# Fitting a nanobody to a sigma factor

A glutamate stands on a helix of our target, a sigma-70 family RNA polymerase sigma factor from an Anaerolineales bacterium. Several side chains of the starting nanobody gather around it, while others reach a neighboring patch of aromatic and aliphatic residues. Every structure and change in binding here is a computer prediction, not a laboratory measurement.

Target sequence: MTISQTTSPYTTLQEQTDEALAQLARQDYAAFAALYRRYVTRVYRYCYSQTGNGQDAEDCTSQTFLAALEQIGRFRGQGSFAAWLFGIARRRCQDVGRRQARRQEVDQPPEMVDTAFEELIGLSYRQELLGCVERRLRTMTADRQEVLRLRFWAGLSTKETARVMRKGESAVKMLLARAVADLRERCLDET

Starting nanobody: QVQLVESGGALVQPGGSLRLSCAASGFINVFGTMRWYRQAPGKEREWVAGMPLLSDIKSYEDSVKGRFTISRDDARNTVYLQMNSLKPEDTAVYYCNVGGLKQYWGQGTQVTVSS

Structure prediction before any mutation:
Amino acid sequence: MTISQTTSPYTTLQEQTDEALAQLARQDYAAFAALYRRYVTRVYRYCYSQTGNGQDAEDCTSQTFLAALEQIGRFRGQGSFAAWLFGIARRRCQDVGRRQARRQEVDQPPEMVDTAFEELIGLSYRQELLGCVERRLRTMTADRQEVLRLRFWAGLSTKETARVMRKGESAVKMLLARAVADLRERCLDET
Amino acid sequence: QVQLVESGGALVQPGGSLRLSCAASGFINVFGTMRWYRQAPGKEREWVAGMPLLSDIKSYEDSVKGRFTISRDDARNTVYLQMNSLKPEDTAVYYCNVGGLKQYWGQGTQVTVSS
């Protein structure tokens, strides 16, 4: 691995920006491996939130990184690598979602909830919340479902989420606020 | 070229435990997932557990959650499946799989759970 040697001698490969690593990854597998390590958990969490089971989530994760490796030359180094990567993940997971809808099977709730979701909803509600959230998520509009997945399972910023969804940032903030309010009304309003 | 060799299959009583091992040689594909599958007589091969490489993510088929644990020892190039509270329906040939650019399968190891 010599890619860090073409930059500052005090910068490790893991300290490079995503965009710098993506440029180097066009010709250096070590740079791509650094991006993989950085993103594999988040991509898996997102795919699991879409597919509802570990096997399909693993398949989508592998397909996402294989496609990203093949297409790395098309990432022009402008904008967010995360948004680009999750654009690929979204398309792969949509194909699996269509197969699952035809089978009419929904396996189990997502096993993993990232820290941003717990912080937003409050840790004290986590155990009661997951089952309700999974049920309610399936009945929300597609846009509300997707904004929650990108923000809380993919860990994307509002700006990155907007890029993936091809919407304005204000629209994404509004979708998120409505989706969270719906969850609070349906899942935290116990009588 | 990746070669996978499973071991640890045995005959055990219900409620017992086993640890399966999958030793890999030539294991350098960082974009793959280590998986366990099983196939009972007369049934289709089914996924049991998976673990993406270079991560601590672990996923399980519903019927084995809480009883089975997948783990990895990178120094030995080995993946494990700890199986606790075994039931007769866990009887199967267990296969190790590495998926990524190519699929690699082991030969399988027999697990039999009977009184």

The glutamate is the target's Glu58. Numbering runs sequentially along each chain, without an antibody scheme. Every replacement is in the nanobody, and each variant is compared with the template, the best design so far.

## I57R+G100L

Ile57 in CDR2 rests on the target's Thr41, Tyr44 and Met112, and Gly100 in CDR3 grazes its Leu66. I'm curious: does I57R+G100L leave the target bound more firmly?

Result: No, less firmly, the prediction says. The variant cannot be placed reliably. Burying a charge or crowding CDR3 could each be costly, and we cannot separate the two.

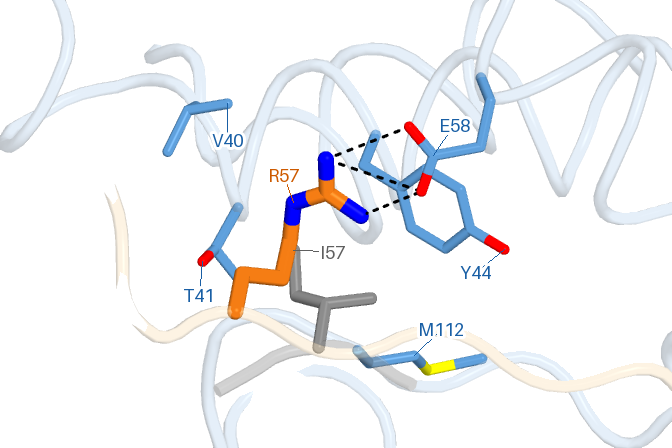
I57R near the target's Thr41, Tyr44 and Met112, with the old side chain gray, the new one orange and target residues blue. The close-ups each come from a single predicted structure, whose polar contacts are dashed; the text follows the consensus of the predictions, so the two can differ.

## V30I

Val30 in CDR1 lightly brushes the target's Ala33 and Tyr36. If the template acquires V30I, which way does binding move?

Result: Downward, by prediction. The binding position becomes uncertain, leaving no contacts to explain why one extra carbon matters.

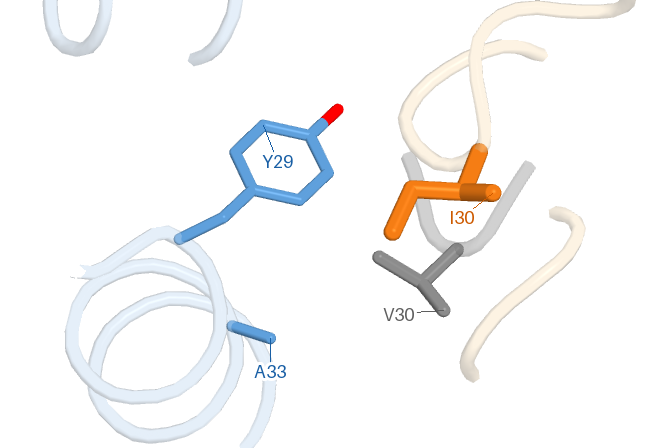
V30I beside the target's Tyr29 and Ala33.

## L53A

Leu53 in CDR2 hydrogen-bonds through its backbone to the target's Tyr36. Would L53A make a stronger or a weaker candidate?

Result: Weaker, it is predicted, with no dependable pose. Alanine has the same backbone, so the leucine side chain may help position the loop.

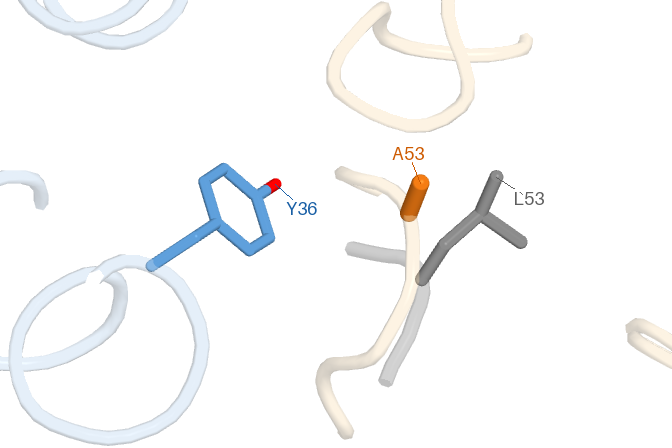
L53A beside the target's Tyr36.

## G99Y

Gly99 in CDR3 has no lasting contact with the target. Do you expect G99Y to give a firmer hold?

Result: Yes, the modelled hold is firmer, and G99Y enters the template. The ring lies against the target's Ser62. The nanobody's Thr33 gains a hydrogen bond to that serine, and its Met51 a backbone bond to the target's Glu58. Tyrosine probably fills empty space and settles its neighbors.

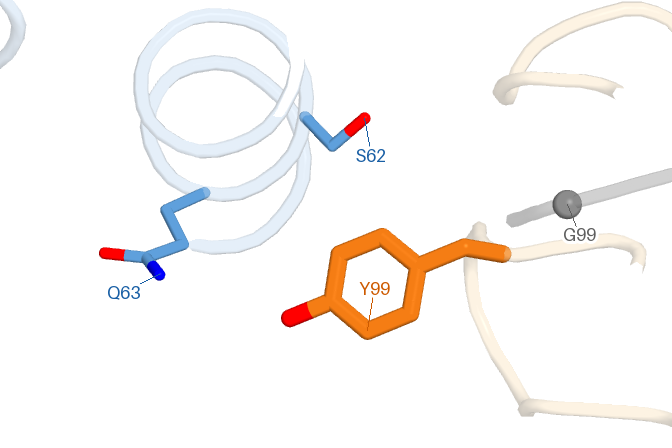
G99Y beside the target's Ser62 and Gln63.

## S59R

Ser59 in CDR2 hydrogen-bonds to the target's Tyr44 and touches its Gly54. Suppose we introduce S59R: where does binding go?

Result: Predicted binding falls, and no convincing pose emerges. Despite the acidic target surface nearby, arginine may be too long to replace serine's short-range bond.

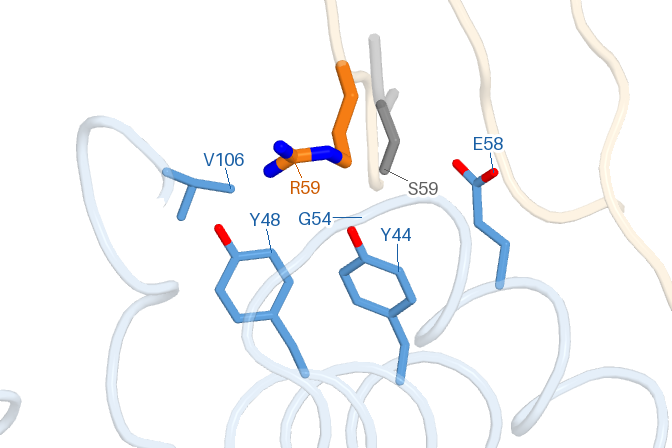
S59R near the target's Tyr44, Gly54 and Glu58.

## V30I+S59G

Val30 now touches the target's Ile3, while Ser59 still bonds to its Tyr44. Is V30I+S59G a stronger or a weaker candidate?

Result: Much weaker in the prediction, with no trustworthy placement. Both replacements of Ser59 remove its hydroxyl, which may matter, but V30I could share the blame here.

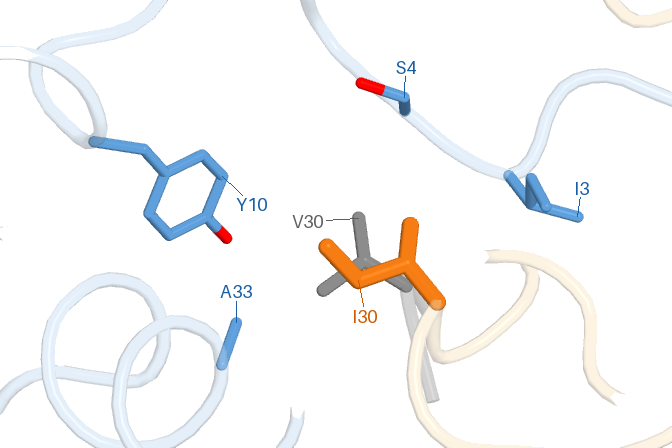
V30I near the target's Ile3 and Ala33, with the variant laid onto the earlier design's pose.

## R35T

Arg35 in CDR1 forms salt bridges with the target's Glu58 and Asp59. What is your view: does R35T tighten the grip?

Result: No, the computed grip is far looser, and the pose is unresolved. Short, neutral threonine presumably leaves both carboxylates without their positive partner.

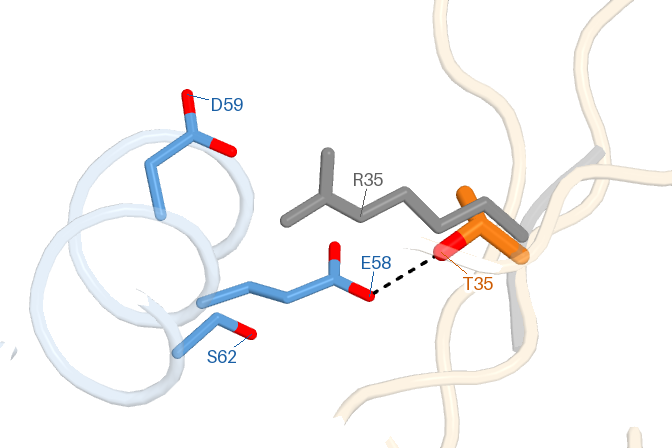
R35T facing the target's Glu58, Asp59 and Ser62.

## R35N

The template retains Arg35 and both salt bridges. With R35N, which puts an amide there, which direction does binding take?

Result: Sharply downward, as modelled, again without a reliable pose. Asparagine can donate hydrogen bonds, so polarity alone seems no substitute for arginine's charge and reach.

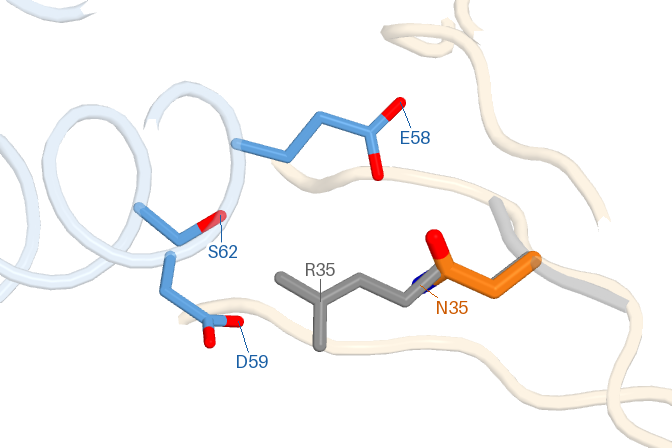
R35N facing the target's Glu58 and Asp59, with the variant laid onto the earlier design's pose.

## L53G

We return to Leu53 and its backbone bond to the target's Tyr36. Would L53G be a stronger or a weaker candidate?

Result: Weaker, according to the prediction, and its placement is doubtful. Glycine and alanine both remove bulk, which supports the idea that leucine steadies CDR2.

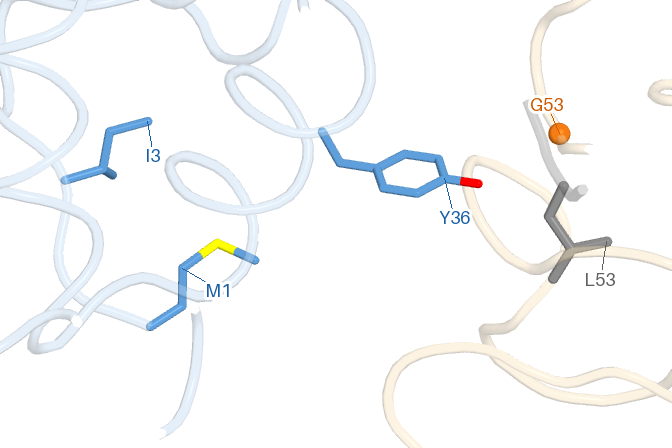
L53G near the target's Met1, Ile3 and Tyr36.

## S55N

Ser55 in CDR2 only just reaches the target's Val40. I wonder, does S55N secure the target more firmly?

Result: No, far less firmly by prediction, with no settled pose. So faint a contact does not explain the loss, though the loop may need a small residue here.

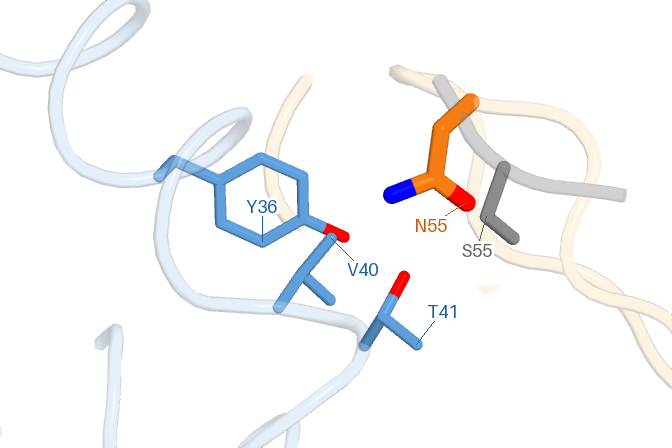
S55N near the target's Tyr36, Val40 and Thr41.

## N29P

Asn29 in CDR1 skims the target's Tyr29. Imagine the template with N29P: which way does binding shift?

Result: Upward, the prediction suggests, and N29P is carried forward. Proline makes no persistent target contact, but the nanobody's Phe31 gains the target's Phe65, and its Leu54 meets the target's Arg37. Proline's restricted backbone may hold CDR1 in a useful shape.

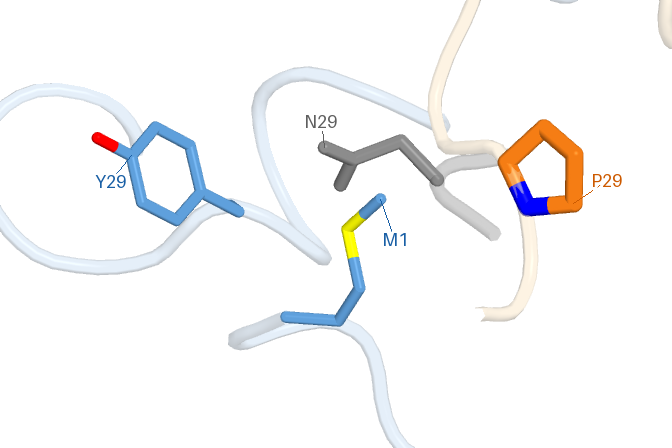
N29P near the target's Met1 and Tyr29.

## T33V

Thr33 in CDR1 leans on the target's Glu58 and hydrogen-bonds to its Ser62. Does T33V, which swaps hydroxyl for methyl, make a stronger or a weaker candidate?

Result: Stronger, as computed, so T33V joins the template. Valine gives up the bond but stays against Glu58. The nanobody's Trp47 and Ser59 gain contacts with that glutamate, and its Pro52 meets the target's Tyr44. A snug nonpolar fit seems worth more here than the hydrogen bond.

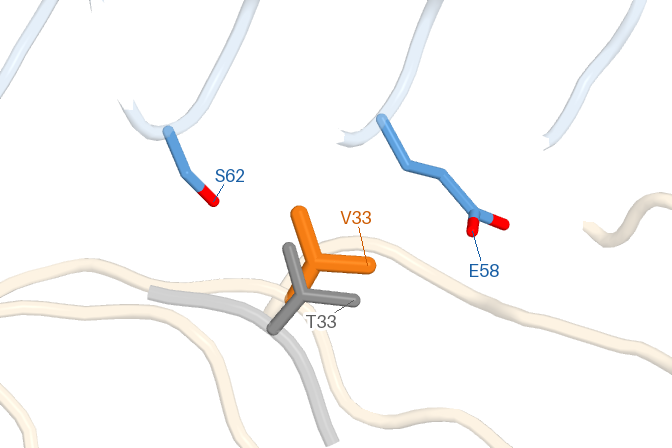
T33V beside the target's Glu58 and Ser62.

## L54D

Leu54 in CDR2 lies against the target's Tyr36 and Arg37. Would you expect L54D to bind more firmly?

Result: No, predicted binding is far weaker. Aspartate does form a salt bridge with Arg37, but it loses Tyr36, and the nanobody's Arg35 and Ser59 each lose a contact with the target's Glu58. An exposed charge pair apparently cannot repay the lost hydrophobic fit.

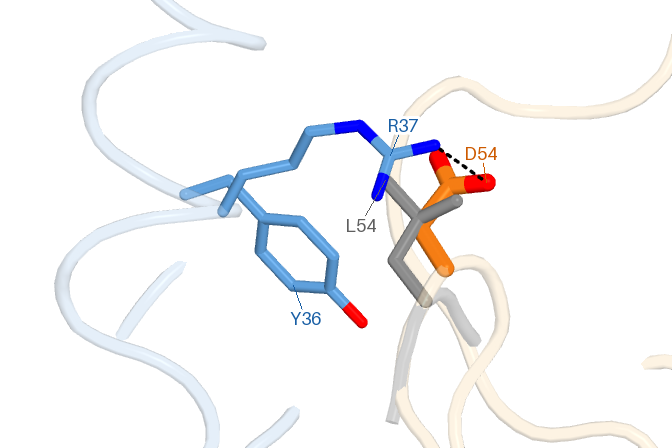
L54D beside the target's Tyr36 and Arg37.

## V30P

Val30 now sits against the target's Tyr29 and Ala33. If the template takes on V30P, where does binding head?

Result: Downward, in the model. Proline keeps Ala33 but loses Tyr29, and the nanobody's Tyr99 loses its contact with the target's Gln63. A second consecutive proline may constrain the loop too much.

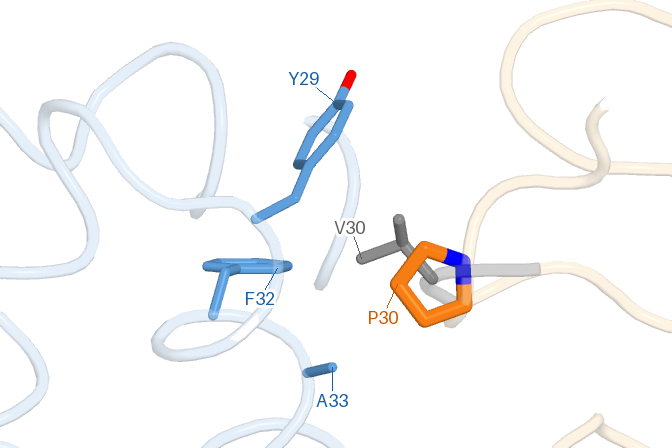
V30P near the target's Tyr29, Phe32 and Ala33.

## L54V

Leu54 still spans the target's Tyr36 and Arg37. Is L54V, smaller but equally nonpolar, a stronger or a weaker candidate?

Result: Much weaker, the prediction indicates. Valine touches both residues, yet the nanobody loses contacts from Phe31 to the target's Phe65, from Gly32 to its Tyr36, and from Trp47 to its Glu58. Taken with aspartate, this suggests that leucine's length and shape matter along with its hydrophobicity.

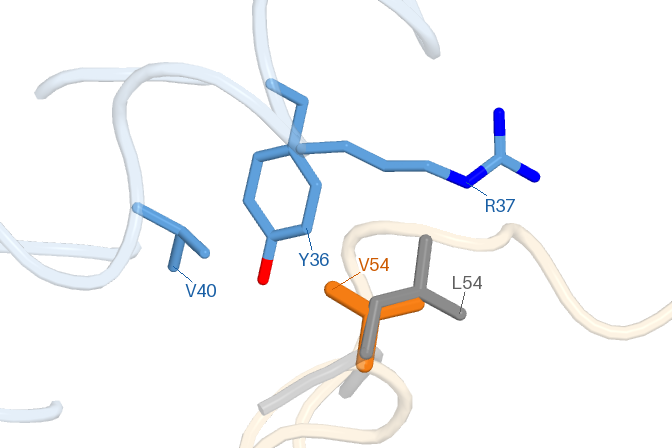
L54V beside the target's Tyr36, Arg37 and Val40.

## V30I+G32S

In CDR1, Val30 touches the target's Tyr29 and Ala33, and Gly32 makes a backbone hydrogen bond to its Tyr36. Tell me, does V30I+G32S give a firmer hold?

Result: Yes, the predicted hold is firmer, and both replacements enter the template. Ile30 nestles among the target's Tyr29, Phe32, Ala33 and Tyr36, with backbone bonds to both tyrosines. Ser32 merely brushes the target's Tyr36 and Ser62. Although some contacts disappear, the nanobody's Phe31, Tyr37 and Gly50 gain hydrogen bonds to the target's Ser62, Gln55 and Glu58, respectively. CDR1 seems to reseat itself, but this variant alone cannot say which replacement is responsible.

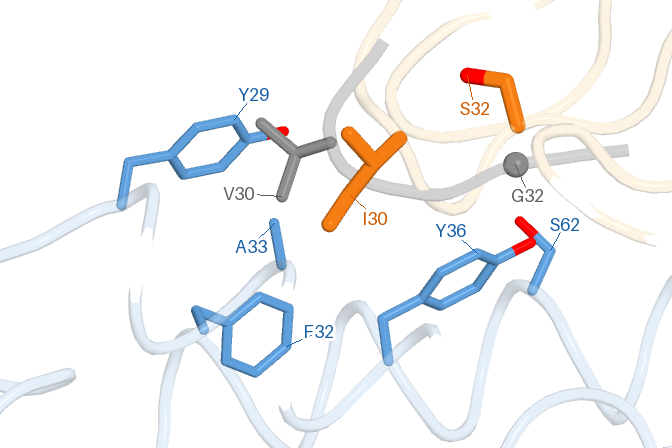
V30I+G32S among the target's Tyr29, Phe32, Ala33, Tyr36 and Ser62.

## I30V

Ile30 occupies that largely aromatic patch of the target. If I30V restores valine while Ser32 stays, which way does binding move?

Result: Probably nowhere; the prediction is about level, and the template keeps isoleucine. Valine makes the same contacts and backbone bonds. This points to G32S as the source of the preceding gain, perhaps because serine limits the flexibility that glycine allowed.

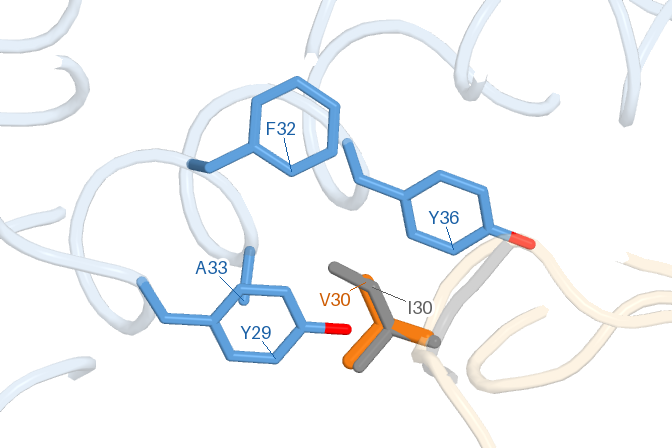
I30V among the target's Tyr29, Phe32, Ala33 and Tyr36.

## What this target wants

The best design carries N29P+V30I+G32S+T33V+G99Y. It is predicted to bind far better than the starting nanobody, with a confidently modelled interface.

Final nanobody: QVQLVESGGALVQPGGSLRLSCAASGFIPIFSVMRWYRQAPGKEREWVAGMPLLSDIKSYEDSVKGRFTISRDDARNTVYLQMNSLKPEDTAVYYCNVYGLKQYWGQGTQVTVSS

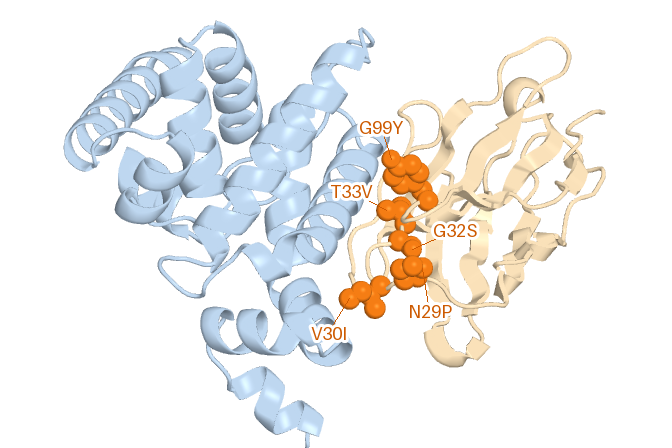
The final complex, with the target pale blue, the nanobody pale orange and side chains that differ from the start as orange spheres.

At the target's Glu58 and Asp59, the predictions favor the long, positive Arg35 of the nanobody, with its Val33 and Trp47 fitted around the glutamate. Tyrosine at nanobody position 99 covers the adjoining target residues Asp59, Ser62 and Gln63.

Around the target's Tyr36, they favor hydrophobic side chains: valine or isoleucine at nanobody position 30, Phe31 reaching toward the target's Phe65 and Leu66, and leucine at 54. The nanobody's Ile57 extends this surface to the target's Tyr44. Its Pro29, Ser32 and Leu53 appear to help mainly by shaping the loops.

The predictions argue against short, neutral residues at nanobody position 35, trimming Leu53 or Leu54, enlarging Ser55 or Ser59, and proline at 30. Even a new salt bridge, as at position 54, can be a poor trade for a well-fitting leucine.